The binder covered a patch of the transcriptional regulator MraZ, from a Chloroflexota bacterium, made up of a short helix and the loops around it. The surface mixed charged and polar side chains with nonpolar ones. All structures and binding outcomes described here came from computation, and none was measured.

Target sequence: MGINGLNSHIYPINGAVMYFFGSFDYSIDARGRISLPARYRAAFINGAVIKESPDSCLELYTINGFETETSTRLGEHVSNRQKAGRQIRRNFLAGAFEVDLDSQGRILIPPQLRKLLGDEKNIAVIGCGDYVELWPQSIWENELKKQENLDE

Starting binder sequence: DEEFEKIVRKTAKILVEVPEPETPVVAIQRFSELFNQGILNDKNEEEFAKQLIREYRKLKKEKEQ

Predicted structure:
Amino acid sequence: MGINGLNSHIYPINGAVMYFFGSFDYSIDARGRISLPARYRAAFINGAVIKESPDSCLELYTINGFETETSTRLGEHVSNRQKAGRQIRRNFLAGAFEVDLDSQGRILIPPQLRKLLGDEKNIAVIGCGDYVELWPQSIWENELKKQENLDE
Amino acid sequence: DEEFEKIVRKTAKILVEVPEPETPVVAIQRFSELFNQGILNDKNEEEFAKQLIREYRKLKKEKEQ
Repeated sequence: MGINGLNSHIYPINGAVMYFFGSFDYSIDARGRISLPARYRAAFINGAVIKESPDSCLELYTINGFETETSTRLGEHVSNRQKAGRQIRRNFLAGAFEVDLDSQGRILIPPQLRKLLGDEKNIAVIGCGDYVELWPQSIWENELKKQENLDE
Repeated sequence: DEEFEKIVRKTAKILVEVPEPETPVVAIQRFSELFNQGILNDKNEEEFAKQLIREYRKLKKEKEQ
């Protein structure tokens, strides 16, 4: 991957797009705002969607990434003709909120989602390819420790 | 300075003109190009991103008028 002198940094426009790499530590302020790495901000310049995860984190998507995730998740597993399918759609979509960057490049975490981060100010910002995860730092550290200790 | 601001404005114009689903991909590709050219670096990427967001929103609002 690039070892042969080839520079491969081109992201496909019409396929799976992988913009988010790495992990970063940022602080959430008292009003619920958090900065993002400068290059992640560029991907969210026309807005983003934030929602709770089945895990102990928040998920941050580009608008198009959320539309793709919605289509994949709901189109494959549920039918609108069934009560169960309509309930799954409501639960998934009702927990998602549009957010924008402010003039300082921060997002405001909706109040409905802040309790999932608890009182912790330190947030791990984790690139997951086509979306970003926001974890309370202590919970993220525990997840890493669990992975390291599985064989012991 | 003037060259930095000119590149910010050009980048913002590019992003306003692409279809909205493509904006994130084009933005990331543009950042990569500017880094490879030495125009962006760790010292100025924060300021570039800040100015880009501001300019993009200005142009987007003008286009919607």

The starting design, which could not be placed on the target with confidence, served as the first baseline. Each variant was built on the baseline, the best design up to that point, and compared with it.

E46Q, in the binder's third helix, gave weaker predicted binding. The mutation replaced a negative charge with a neutral amide, but neither design had a reliable pose, so no contact could explain the loss.

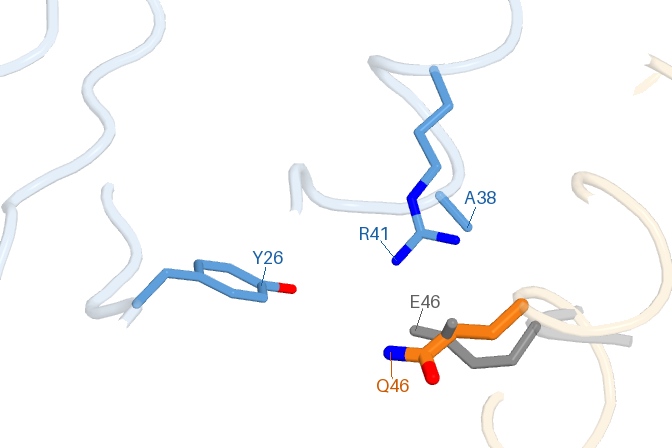
E46Q near target Tyr26, Ala38 and Arg41, with the old side chain in gray, the new one in orange and target residues in blue. These views use one predicted model apiece and draw its polar contacts as dashes; the text goes by what most predictions agree on, which may be fewer bonds.

E46R also lowered predicted affinity. The pose remained uncertain, although losses on both removing and reversing the charge suggested that an acid was useful here.

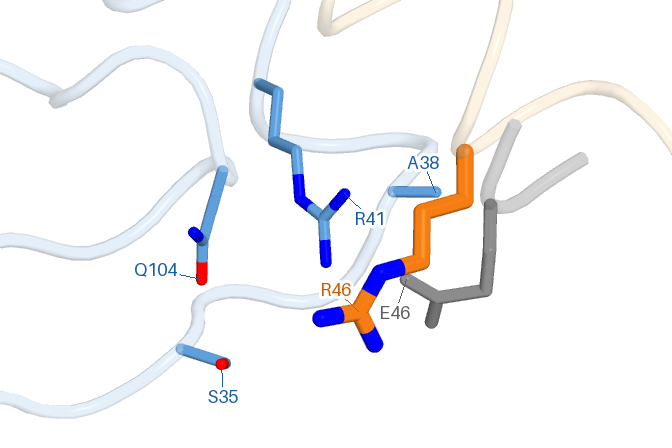
E46R with target Ser35, Ala38, Arg41 and Gln104.

With L15A, in the first helix, predicted binding was essentially unchanged. Trimming the leucine to a methyl group left the binder without a settled position, and the starting design remained the baseline.

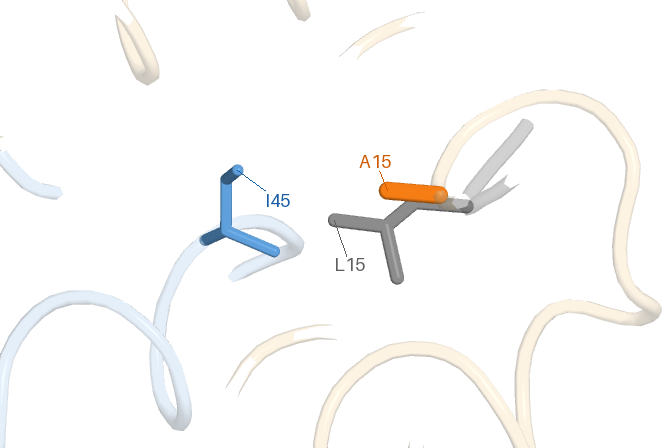
L15A with target Ile45.

A49S, in the third helix, strengthened predicted binding and became the baseline. The binder now adopted a defined pose, with its Ser49 resting against target Ala38 and hydrogen bonding to target Arg41. Serine adds a hydroxyl with little extra bulk, which plausibly suited a close approach to the arginine.

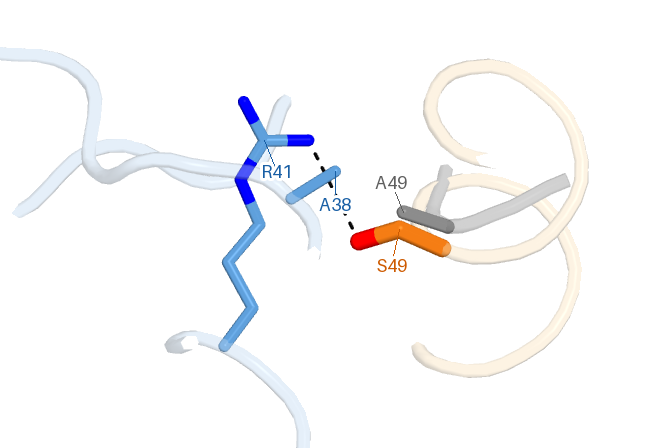
A49S with target Ala38 and Arg41.

V25E, in the second helix, made no appreciable difference to predicted affinity and was not kept. The valine had lain against target Tyr19, and the glutamate preserved that contact while also reaching target Val17. Its methylene groups may have stood in for the valine's nonpolar surface.

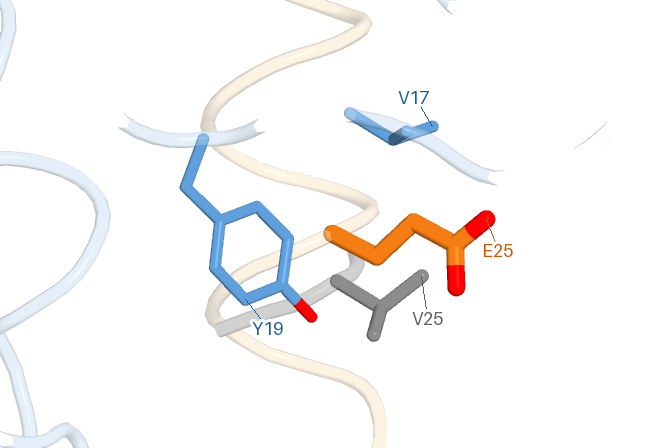
V25E with target Val17 and Tyr19.

Predicted binding was much weaker with Y56R. Binder Tyr56, in the third helix, had packed against target Ile45, whereas the arginine variant could no longer be placed reliably. A long, positively charged side chain may have been a poor neighbor for this nonpolar residue.

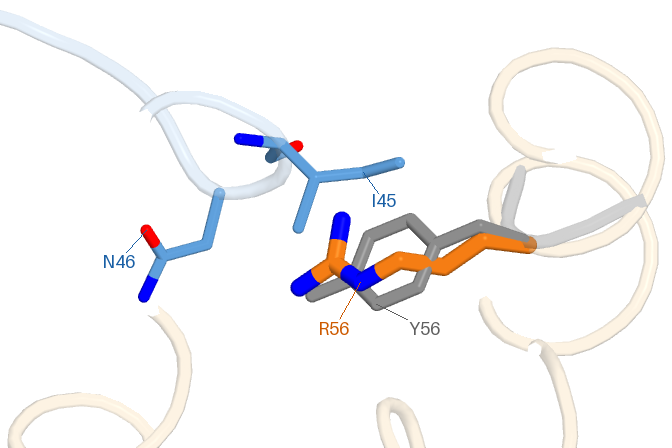
Y56R laid onto the earlier design's pose, with target Ile45 and Asn46.

L15A/E46H reduced predicted affinity. In the baseline, binder Leu15 only grazed target Ile45, while binder Glu46 formed a salt bridge with target Arg41; the variant had no dependable pose. Histidine lacks the negative charge for that bridge, and L15A had been neutral on the starting design, so E46H was the likelier cause, though it was not tested alone.

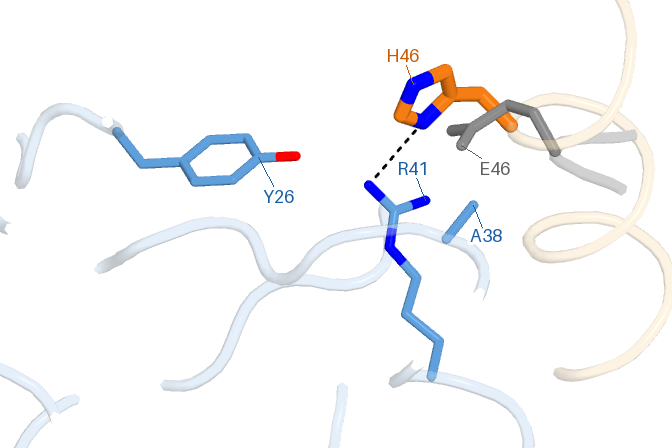
E46H with target Tyr26, Ala38 and Arg41.

For K50Y/Y56W, predicted binding was weaker. Binder Lys50, in the third helix, had brushed target Arg41, Ser103 and Gln104, and tyrosine retained only the faint contacts with the last two. Tryptophan still packed against target Ile45. Elsewhere, binder Thr23 gained a hydrogen bond to target Asn46 and Pro24 met target Tyr19, but hydrogen bonds from binder Ser49 to target Arg41 and from the binder's Glu20 backbone to target Asn46 disappeared. Binder Ile53 also shifted from target Leu101 to Arg41. The larger rings may have displaced the binder, with neither mutation separately accountable.

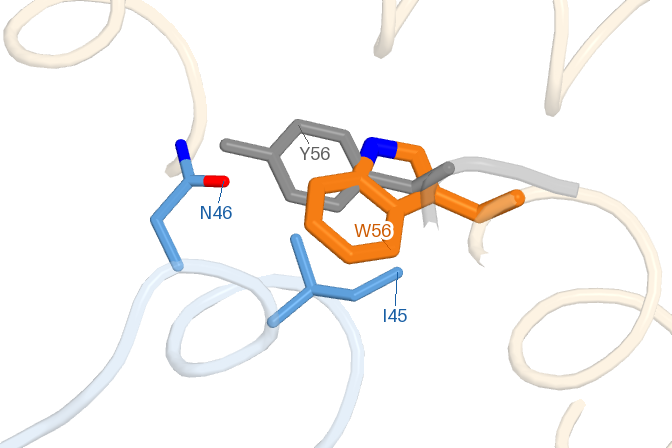
Y56W with target Ile45 and Asn46.

Q29N/I53K caused a large drop in predicted affinity. Binder Gln29, in the second helix, had made no lasting target contact, whereas Ile53, in the third, had rested on target Leu101. The variant lost its defined pose. Placing a charge against the leucine seemed the more probable cause, although the mutations were not separated.

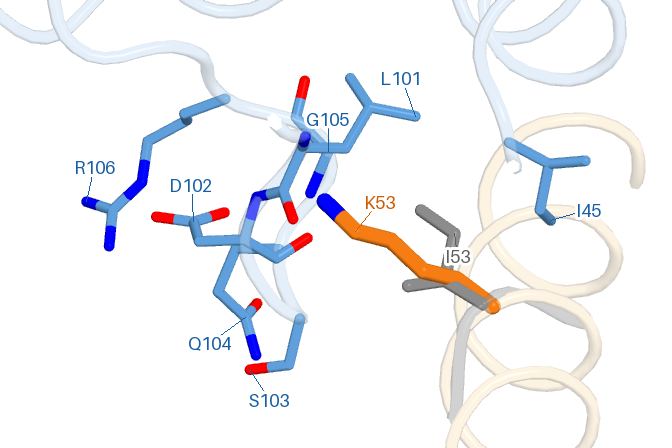
I53K laid onto the earlier design's pose, with target Ile45 and the stretch from Leu101 to Arg106.

T23S/Y56D left predicted binding about level, and the baseline stood. At binder position 23, in the second helix, threonine's packing against target Asn46 gave way to a hydrogen bond from serine. Binder Lys60 also hydrogen bonded to that asparagine, while Glu20 traded its backbone bond to it for packing, and Pro21 met target Asn64. Binder Asp56 still contacted target Ile45. An aromatic ring at position 56 was therefore dispensable in this combination, perhaps because the new polar contacts compensated.

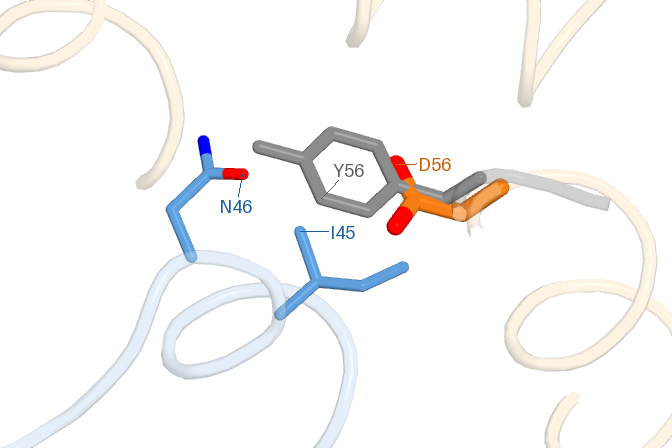
Y56D with target Ile45 and Asn46.

With I28T/E46R, predicted affinity was far lower. Binder Ile28, in the second helix, had packed against target Tyr19 and Ala43, and binder Glu46 had paired with target Arg41. No reliable pose survived. Threonine brought a hydroxyl to a nonpolar contact and arginine put like charges together, so either could have contributed; E46R alone had already been unfavorable on the starting design.

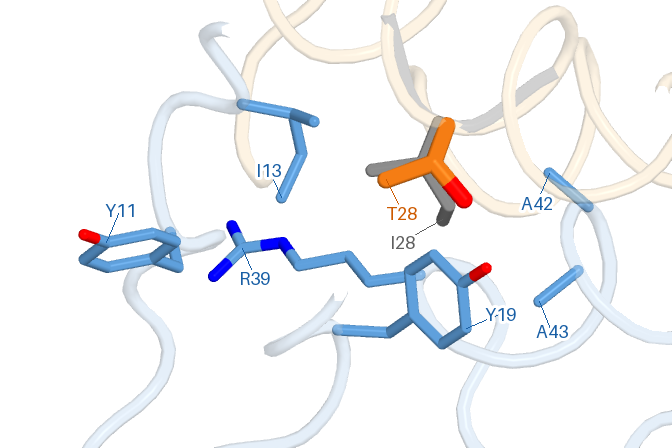
I28T laid onto the earlier design's pose, with target residues including Tyr19, Ala42 and Ala43.

E46M/I53M weakened predicted binding sharply, and the binder's position again became uncertain. Methionine at 46 could not sustain the salt bridge to target Arg41. At 53 it preserved nonpolar character but was more flexible than the isoleucine that had met target Leu101. The lost charge fitted earlier results, so this pair did not establish whether methionine was tolerated at 53.

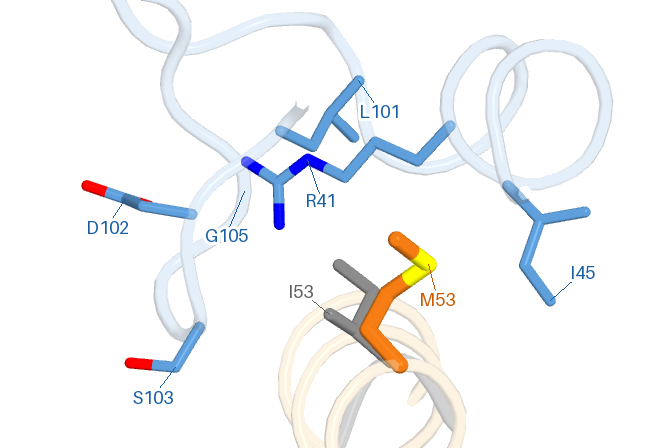
I53M with target residues including Arg41, Ile45 and Leu101.

E46D raised predicted affinity and was carried forward. Aspartate kept the salt bridge with target Arg41, and binder Ser49 now packed against that arginine as well. The shorter acid may have held Arg41 closer to the helix. This agreed with the need for a negative charge implied by the other variants at position 46.

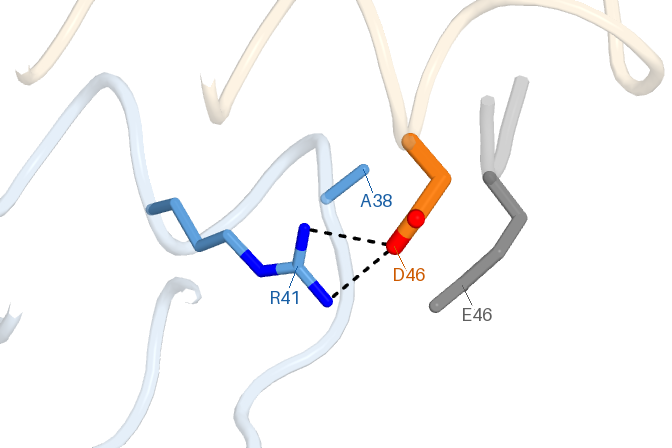
E46D with target Ala38 and Arg41.

Predicted binding was stronger with L15V/I28V, which became the next baseline. Binder Leu15 had by then been packing against target Ile45, which Val15 only skimmed. Binder Val28 kept the isoleucine's contact with target Ala43 and exchanged Tyr19 for Ile10, Met18 and Ala42, while binder Ser49 lost its packing against target Ala38. A smaller nonpolar side chain at 28 may have let the second helix settle more closely, but the gain belonged to the pair.

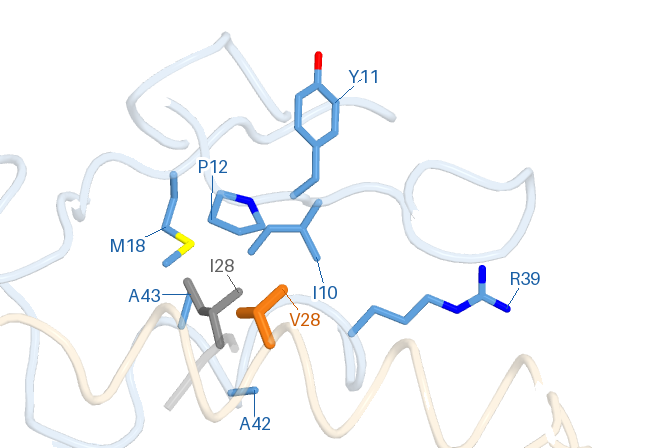
I28V with target residues including Ile10, Met18, Ala42 and Ala43.

Q29I led to lower predicted affinity. The binder's glutamine had lightly touched target Pro12, and isoleucine made similarly marginal contacts with target Leu6 and Asn7. Neighboring binder Val28 lost its contact with target Ile10. The added nonpolar surface apparently found little to pack against.

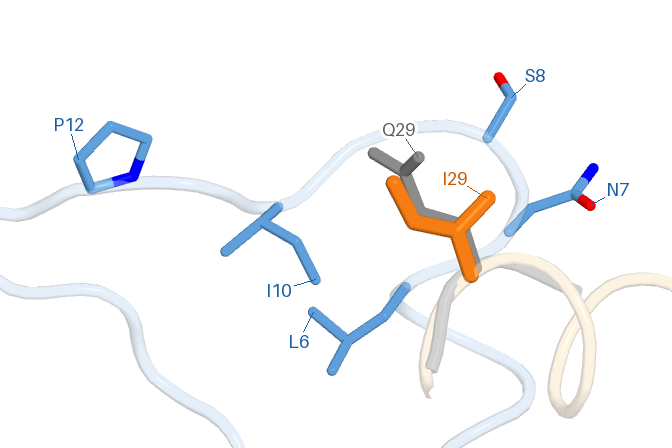
Q29I with target Leu6, Asn7, Ser8, Ile10 and Pro12.

P21R/F35M, both in the second helix, gave stronger predicted binding and was adopted as the baseline. Binder Pro21 had formed a backbone hydrogen bond with target Asn64, which Arg21 scarcely reached, and Met35 was as peripheral to target Arg39 as the phenylalanine had been. These contacts did not explain the gain. It may have been indirect, since binder Phe31 now packed against target Arg39 and Ser49 regained target Ala38.

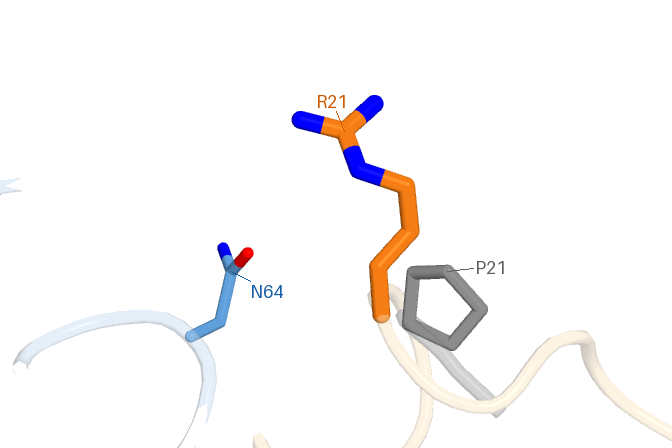
P21R with target Asn64.

V25E/K50L lowered predicted affinity substantially. Binder Val25 had only brushed target Tyr19, and Glu25 lay against Val17 instead. Binder Leu50 packed against target Gln104, as the lysine had, and Ile53 gained a contact with target Arg41. However, binder Glu20 lost its backbone hydrogen bond to target Asn46, Thr23 lost its packing there, and Val28 left target Ala42. Because V25E had been neutral earlier, suspicion fell on K50L, which put a purely nonpolar side chain beside a polar loop, or on the combination.

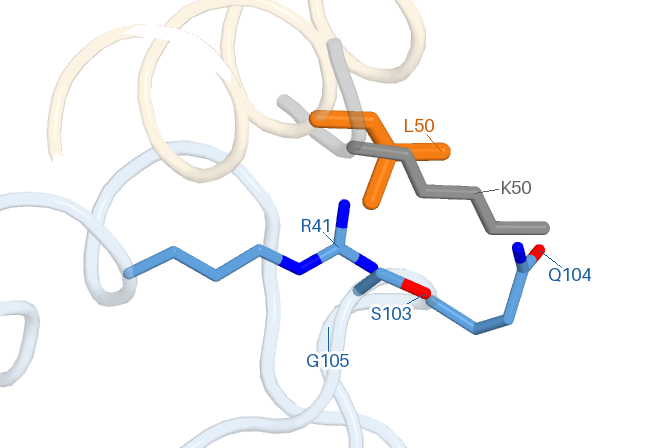
K50L with target Arg41, Ser103, Gln104 and Gly105.

E20A/V25E produced no clear change in predicted binding and was not retained. Binder Ala20 kept the hydrogen bond to target Asn46, as expected for an interaction made through the backbone. Binder Glu25 replaced valine's faint contact with target Tyr19 by packing against Ile13 and Val17. Its tolerance here further implicated K50L in the preceding loss.

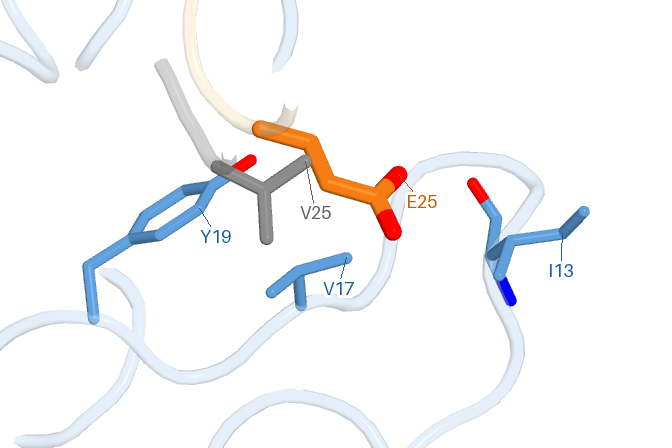
V25E with target Ile13, Val17 and Tyr19.

The best design overall carried L15V/P21R/I28V/F35M/E46D/A49S. Its predicted binding was far stronger than that of the starting design, and its interface was modelled with confidence.

Final binder sequence: DEEFEKIVRKTAKIVVEVPERETPVVAVQRFSELMNQGILNDKNEDEFSKQLIREYRKLKKEKEQ

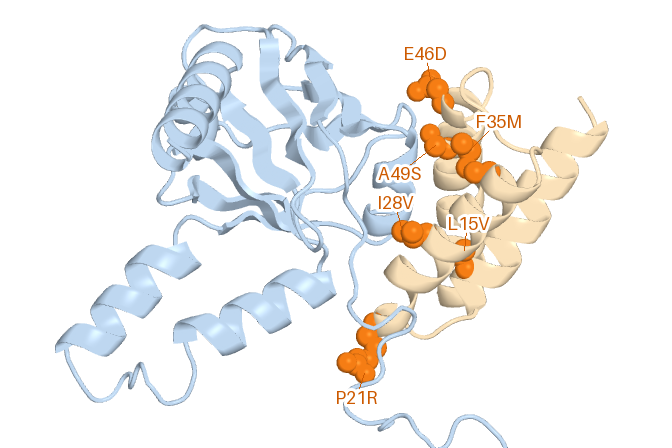
The final complex, with the target in pale blue, the binder in pale orange and side chains that differ from the start as orange spheres.

The predictions favored a binder that met the arginines of the target's short helix with acids. Target Arg41 paired with binder Asp46, which outperformed glutamate, and hydrogen bonded to the small polar Ser49, which also lay against target Ala38. Binder Asp42 and Glu45 formed salt bridges with target Arg39, although neither position was varied.

Nonpolar side chains carried much of the remaining interface. Binder Pro24, Ala27, Val28 and Phe31 together covered target Tyr19, Ala38, Arg39, Ala42, Ala43 and Thr62, with a compact hydrophobic residue favored at 28. Binder Leu52 and Tyr56 packed against target Ile45, and binder Ile53 against target Leu101. At the edges, the binder's Glu20 backbone and Thr23 engaged target Asn46, Lys50 rested on target Gln104, and Arg54 and Arg57 hydrogen bonded to the backbone of target Ser103 and Leu101, respectively. The side chains at binder positions 20 and 25 appeared permissive.

The predictions argued against a neutral or positive residue at binder position 46, arginine at 56 and isoleucine at 29. On the less direct evidence of paired mutations, they also disfavored threonine at 28, lysine at 53, and leucine or tyrosine in place of Lys50.